Researcher: How does a nanobody grip a surface where greasy side chains sit among charges and exposed backbone? That is the problem at this site on a DUF5615 domain-containing protein from Clostridia.

The target: MNFVADESVDRDIVIAIRSSGHMVTYVAEMEPGITDEVVLNLANKLQAVLITSDKDFGEIVFRQGRVAAGVVLVRLMALSQETKARLVAGELNKHLDELRGAFSVITRNRLRIRKMR

The starting nanobody: EVQLVESGGGQVETGGSLRLSCQASGSTSGILLFAWFRQRPGKEREFVATITPRTDYATYGSSVKGRFTISRDNAKSTVYLQMNSLKPEDTAVYYCYAIRRSSHSWGQGTQVTVSS

Predicted complex (target, then binder):
Amino acid sequence: MNFVADESVDRDIVIAIRSSGHMVTYVAEMEPGITDEVVLNLANKLQAVLITSDKDFGEIVFRQGRVAAGVVLVRLMALSQETKARLVAGELNKHLDELRGAFSVITRNRLRIRKMR
Amino acid sequence: EVQLVESGGGQVETGGSLRLSCQASGSTSGILLFAWFRQRPGKEREFVATITPRTDYATYGSSVKGRFTISRDNAKSTVYLQMNSLKPEDTAVYYCYAIRRSSHSWGQGTQVTVSS
């Protein structure tokens, strides 16, 4: 599956998703300070699911329908980078068929999924 | 401003191969991402492949993954699309695309026609 991850997503999470067989265009690898508009346009041009750790950004993007393929919000606090990476990759793989067109929130205890409609 | 010029398009039979080239010129420093898009007859322009110059990390559309390969030559500011196992459904105008921090550029396109 294709993902676009903004700068708020930890690199170890991106590496883990790639290692599990997915494609992630990581904004931090392109250049720091890329605007939200560039990120949103890129996600839609690539037909990619947006991954972000910014709650307000993720909720606004989903509510406004700005990314057609869907949004994944990562809300993992007070965990090691390794544990965050393993949890995110595991939850995405477990629910892969449910991510498109949905708003999915990953917390330390579970993944919650809401459809756009 | 960045100018992008595609080449290598043409006609090929099903199962054949083509290699497209995209030469970038002008203000090529600061290009954040190169991509290939295509526009099939009667369809909207769609994503084919991307490459991030800083890392050479590549992504592909699901319909071309495993058949197409994007690559680039740092020294020549050139991006390639190797297209193998071509199908009639790959018939399209192929566009080179580049993103900079505050702008983007498209090439003029090159026609690829895959005959049955």

Modeller: Every structure and effect on binding here is a computed estimate, not a measurement. Numbering is sequential along each chain, not an antibody scheme. Each mutant is compared with the parent, the best design so far.

Researcher: Binder Thr52 touches target Met30, and binder Arg54 hydrogen-bonds to target Ala28's backbone. Is T52S/R54Y worth synthesizing for tighter binding?

Modeller: No, predicted binding is far worse, with no reliable pose. Losing either threonine's methyl or arginine's reach and charge could be responsible.

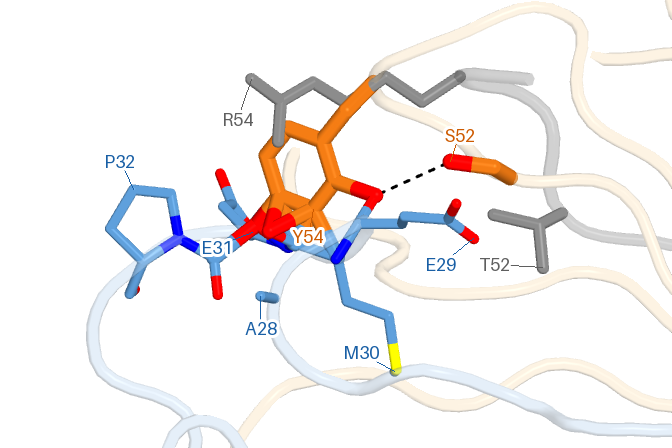
T52S/R54Y near target Ala28 and Met30, with old side chains gray, new ones orange and target residues blue. Here and below, any dashes link polar atoms that lie close in one sampled model; some don't hold up in repeat predictions, and the text doesn't count them.

Researcher: Binder Leu32 lies against target Met30, Glu31 and Ile34. Explain what L32I/R54K does.

Modeller: It leaves predicted binding about unchanged. Ile32 keeps those neighbours, Lys54 trades the backbone bond for contact with target Glu29, and Thr52 leaves Met30. Both swaps are conservative, which may explain the tolerance.

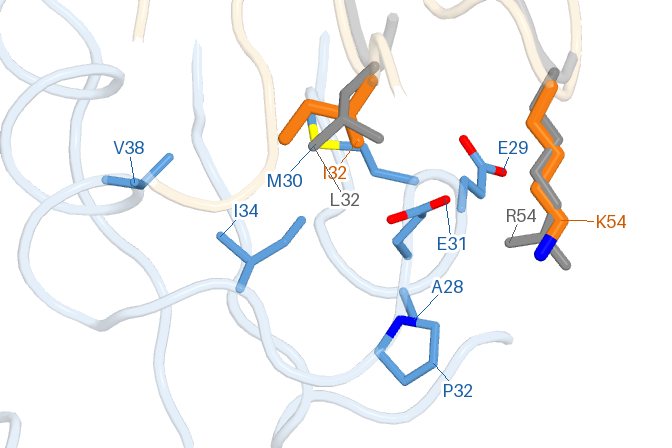
L32I/R54K beside target Ala28 through Pro32 and Ile34.

Researcher: Binder Leu33 also touches target Met30. Is binding worse or better with L32Y/L33D?

Modeller: Far worse in the prediction, with no dependable complex. Burying aspartate against methionine is probably costly, though tyrosine's bulk may contribute.

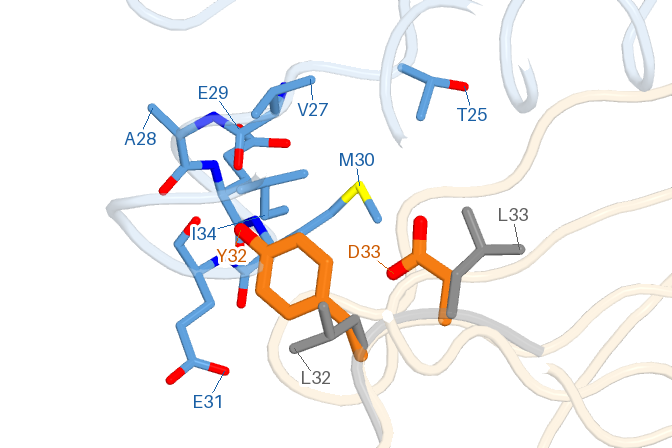
L32Y/L33D overlaid on the parent's pose near target Met30, Glu31 and Ile34.

Researcher: Binder Thr50 meets target Leu46, and binder Arg101 hydrogen-bonds to target Pro32's backbone. Which direction does binding move with T50F/R101T?

Modeller: Sharply downward, by prediction, and the placement becomes uncertain. Phenylalanine may crowd Leu46, and threonine is probably too short to replace arginine.

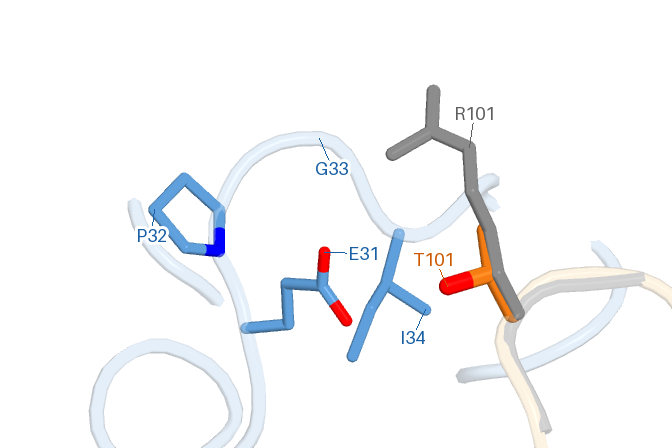
R101T overlaid on the parent's pose near target Pro32.

Researcher: Binder Thr55 touches target Glu29, and binder Tyr97 rests against target Lys45. Is T55K/Y97D worth making?

Modeller: No, it is predicted to bind worse. Asp97 forms a salt bridge with Lys45, but binder Phe37 leaves that lysine and Thr52 leaves Met30. Lys55 still touches Glu29 but approaches target Arg11, so repulsion may offset the new pairing.

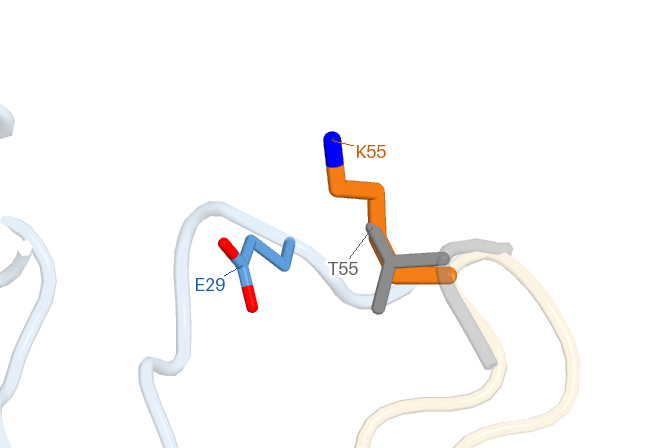
T55K beside target Glu29.

Researcher: Binder Tyr57 covers target Arg18 and Val24, hydrogen-bonding to the valine's backbone. What does T50A/T52S/Y57T do?

Modeller: It severely impairs predicted binding, leaving no trustworthy pose. All three side chains shrink, plausibly stripping packing from CDR2, the second binding loop.

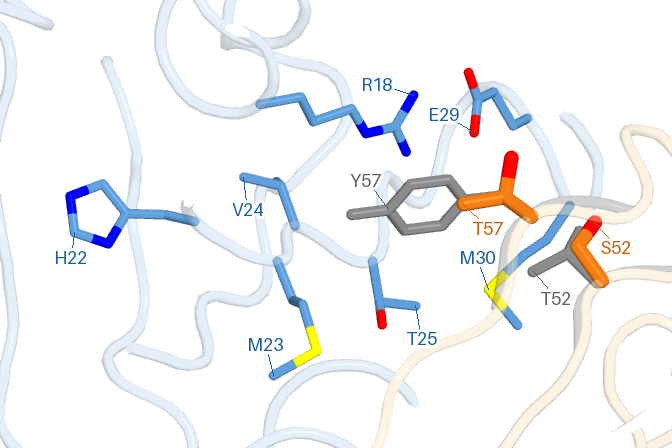
T52S/Y57T overlaid on the parent's pose near target Arg18, Val24 and Met30.

Researcher: Take binder Leu32, by target Met30, together with Tyr57, by target Val24. Worse or better with L32N/Y57W?

Modeller: Neither; predicted binding is about level. Trp57 preserves tyrosine's contacts, including the backbone bond, so another aromatic donor seems acceptable. Asn32 gives up target Ile34 but hydrogen-bonds to Glu31's backbone, and binder Ile99 picks up target Val38 and Leu42.

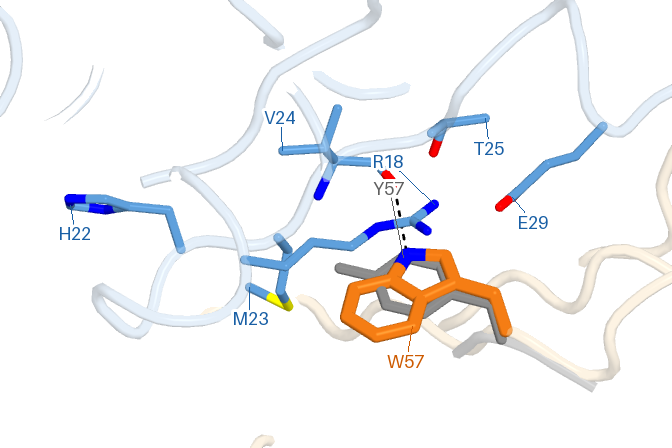
Y57W beside target Arg18 and Val24.

Researcher: Binder Tyr57 and Arg101 both bond to target backbone. Which way does Y57R/R101Y move binding?

Modeller: Steeply downward in the model, which finds no convincing arrangement. Arg57 would face target Arg18, a likely repulsion, and Tyr101 may miss the bond to target Pro32.

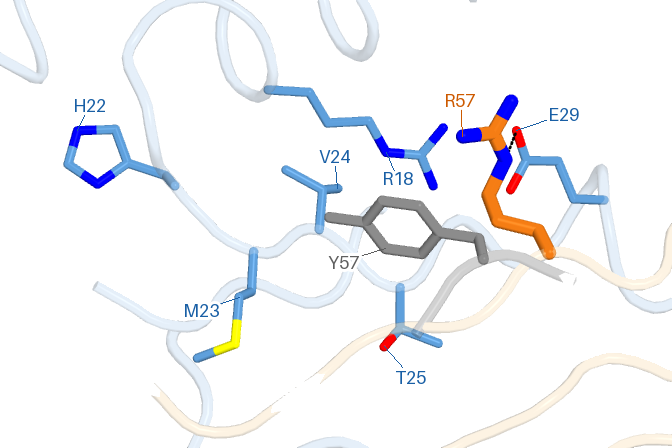
Y57R near target Arg18 and Val24.

Researcher: Binder Thr50 and Thr55 touch target Leu46 and Glu29, respectively. Is T50L/T55R worth synthesizing?

Modeller: No, expected binding is much worse and the pose is unresolved. Larger and smaller replacements for Thr50 have now fared badly, suggesting a snug fit, though always alongside other swaps. Arg55 might also repel target Arg11.

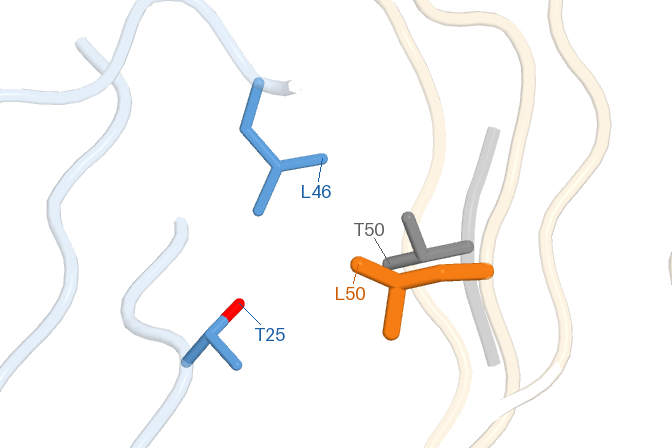
T50L near target Thr25 and Leu46.

Researcher: Binder Thr59 touches target Met23, while Arg54 bonds to target Ala28. Explain the effect of R54E/T59H.

Modeller: It greatly impairs modelled binding, and no pose is credible. Glu54 would bring negative charge toward target Glu29 and cannot donate arginine's hydrogen bond. Histidine's share is unknown.

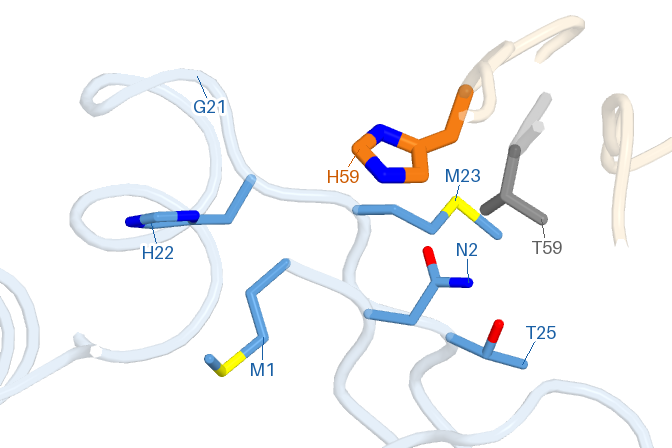
T59H near target Met23 and Thr25.

Researcher: Binder Gly30 has no steady contact, and Tyr97 leans on target Lys45. Worse or better with G30K/Y97E?

Modeller: Better, as predicted, so this becomes the parent. Glu97 both lies along Lys45 and forms a salt bridge with it, and binder Ile99 joins in. Glutamate's length may permit both packing and pairing. Lys30 makes no steady contact, but could still contribute.

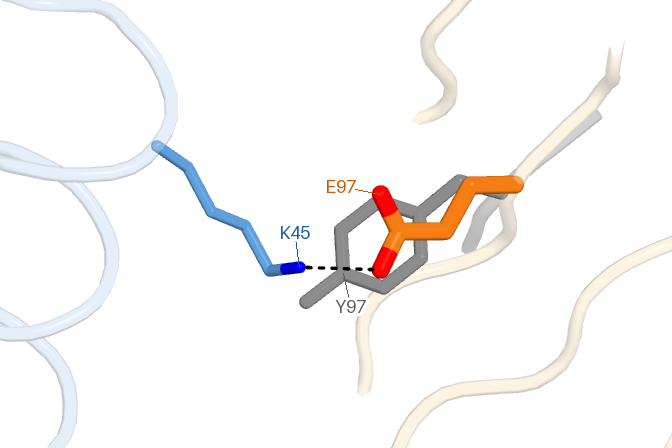
Y97E beside target Lys45.

Researcher: Binder Leu33 now only grazes target Met30 and Leu42, Thr52 touches Met30, and Ile99 touches target Lys45. Which direction with L33K/T52L/I99P?

Modeller: Far downward in predicted binding, without a settled pose. Lysine puts charge beside greasy residues, leucine changes the shape at 52, and proline may distort CDR3.

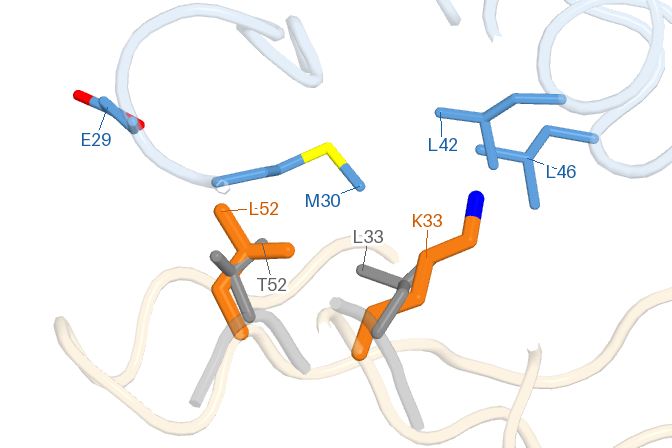
L33K/T52L overlaid on the parent's pose near target Met30 and Leu42.

Researcher: With binder Glu97 and Ile99 on target Lys45, and Leu33 near target Leu42, is L33K/E97Q/I99V worth making?

Modeller: No, computed binding is far worse, with no reliable placement. Glutamine cannot keep the salt bridge, but every mutant with a charge at 33 has lost its pose, making Lys33 a suspect.

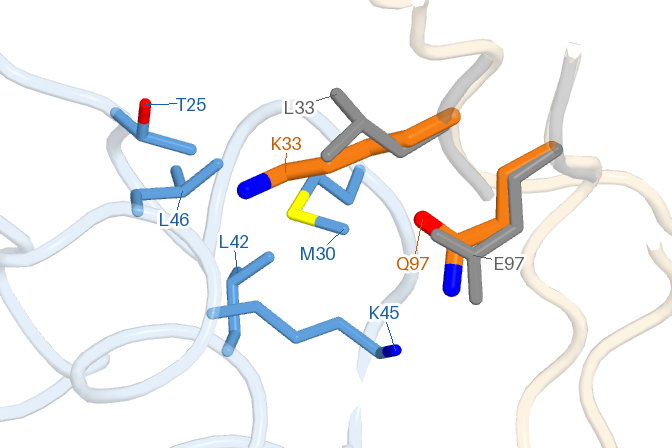
L33K/E97Q overlaid on the parent's pose near target Met30, Leu42 and Lys45.

Researcher: Binder Phe34 has no steady contact, Thr52 meets target Met30, and Glu97 pairs with target Lys45. What does F34Y/T52I/E97Y do?

Modeller: It enhances predicted binding and becomes the parent. Ile52 spans target Glu29 and Met30, and Leu33 settles against target Leu42. Tyr34 makes no steady contact, while Tyr97 touches Lys45 without a salt bridge and Ile99 leaves it. Isoleucine may help by adding nonpolar surface while keeping threonine's branching near the backbone, but no mutant isolates it.

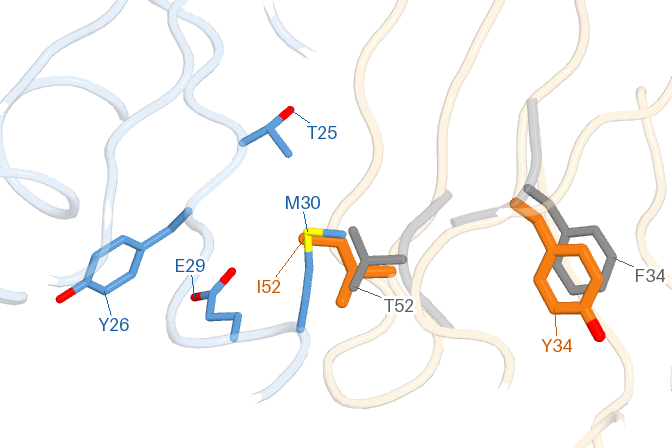
F34Y/T52I near target Tyr26, Glu29 and Met30.

Researcher: Binder Leu32 still contacts target Met30, Glu31 and Ile34, and Ile99 now touches target Leu42. Worse or better with L32S/I99L?

Modeller: Better, by prediction, and both swaps carry forward. Ser32 keeps Met30 and hydrogen-bonds to Glu31's backbone, while Leu99 reaches target Val38 as well as Leu42. These gains apparently outweigh losing Ile52's contact with Met30, Tyr57's hydrogen bond to target Arg18 and Arg101's salt bridge with Glu31.

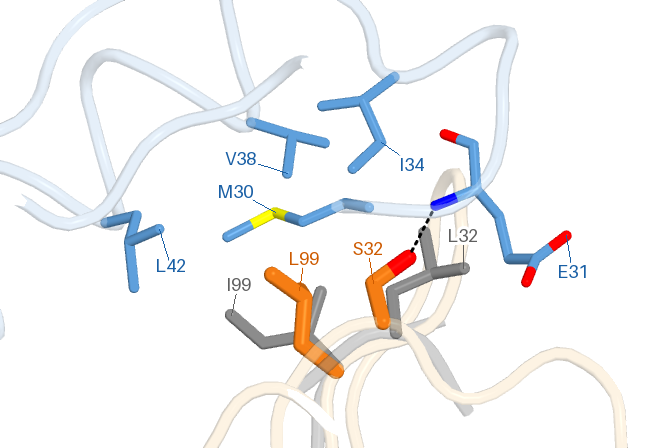
L32S/I99L near target Met30, Glu31, Val38 and Leu42.

Researcher: Binder Ser32 bonds to target Glu31's backbone, and Ile52 touches target Glu29. Which direction with S32R/I52Q?

Modeller: Strongly downward in the prediction. Arg32 forms a salt bridge with Glu31 and Gln52 hydrogen-bonds to Glu29, but position 32 loses its backbone bond, as does binder Arg54, which had been holding target Met30. Exposed side-chain pairings may be poor substitutes.

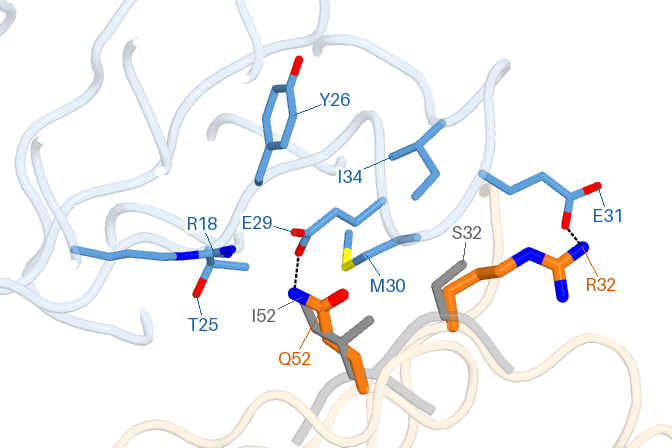
S32R/I52Q near target Glu29, Met30 and Glu31.

Researcher: Binder Arg54 lies along target Glu29 and Met30, and both it and Ser32 bond to target backbone. Is S32I/R54K worth synthesizing?

Modeller: No, it probably binds worse, according to the model. Ile32 contacts target Met30, Glu31 and Ile34, but Lys54 only brushes the loop, and both backbone bonds vanish. The same residues were tolerated earlier, perhaps because that parent had no Ser32 bond to lose.

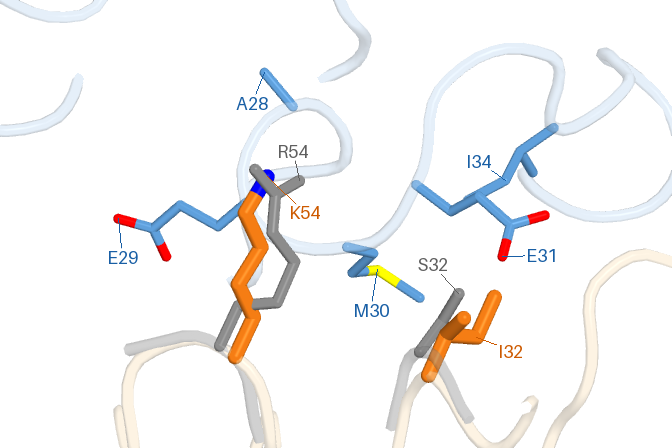
S32I/R54K near target Ala28 through Glu31 and Ile34.

Researcher: Which design is best overall?

Modeller: The one carrying G30K/L32S/F34Y/T52I/I99L, predicted to bind far better than the start, with a confidently modelled interface in which binder Lys30 touches target Glu31.

Its sequence: EVQLVESGGGQVETGGSLRLSCQASGSTSKISLYAWFRQRPGKEREFVATIIPRTDYATYGSSVKGRFTISRDNAKSTVYLQMNSLKPEDTAVYYCYALRRSSHSWGQGTQVTVSS

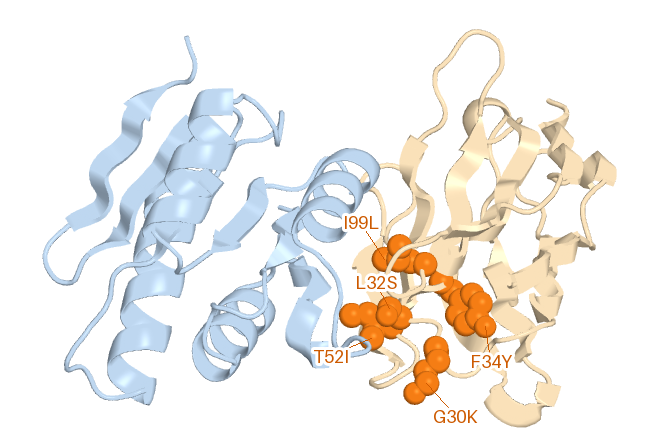
The final complex, with target pale blue, binder pale orange and changed side chains as orange spheres.

Researcher: So what does this target want?

Modeller: The predictions favor hydrogen bonds to exposed backbone, surrounded by nonpolar packing. Binder Ser32, Arg54 and Arg101 bond to the target loop at Glu31, Met30 and Pro32, and an aromatic donor at 57 holds target Val24, with Thr59 alongside on Met23. Binder Leu33 and Leu99 cover the greasy patch of target Met30, Val38 and Leu42, while Ile52 and Thr55 meet Glu29. Along the target helix, Phe47 and the compact Thr50 touch Leu46, and Phe37 and Tyr97 flank Lys45, where glutamate at 97 also looks workable.

They disfavor charge at binder position 33, resizing Thr50, positive charge at 55 or 57, and giving up backbone bonds for salt bridges. Since swaps always came in groups, each single-position preference remains an inference.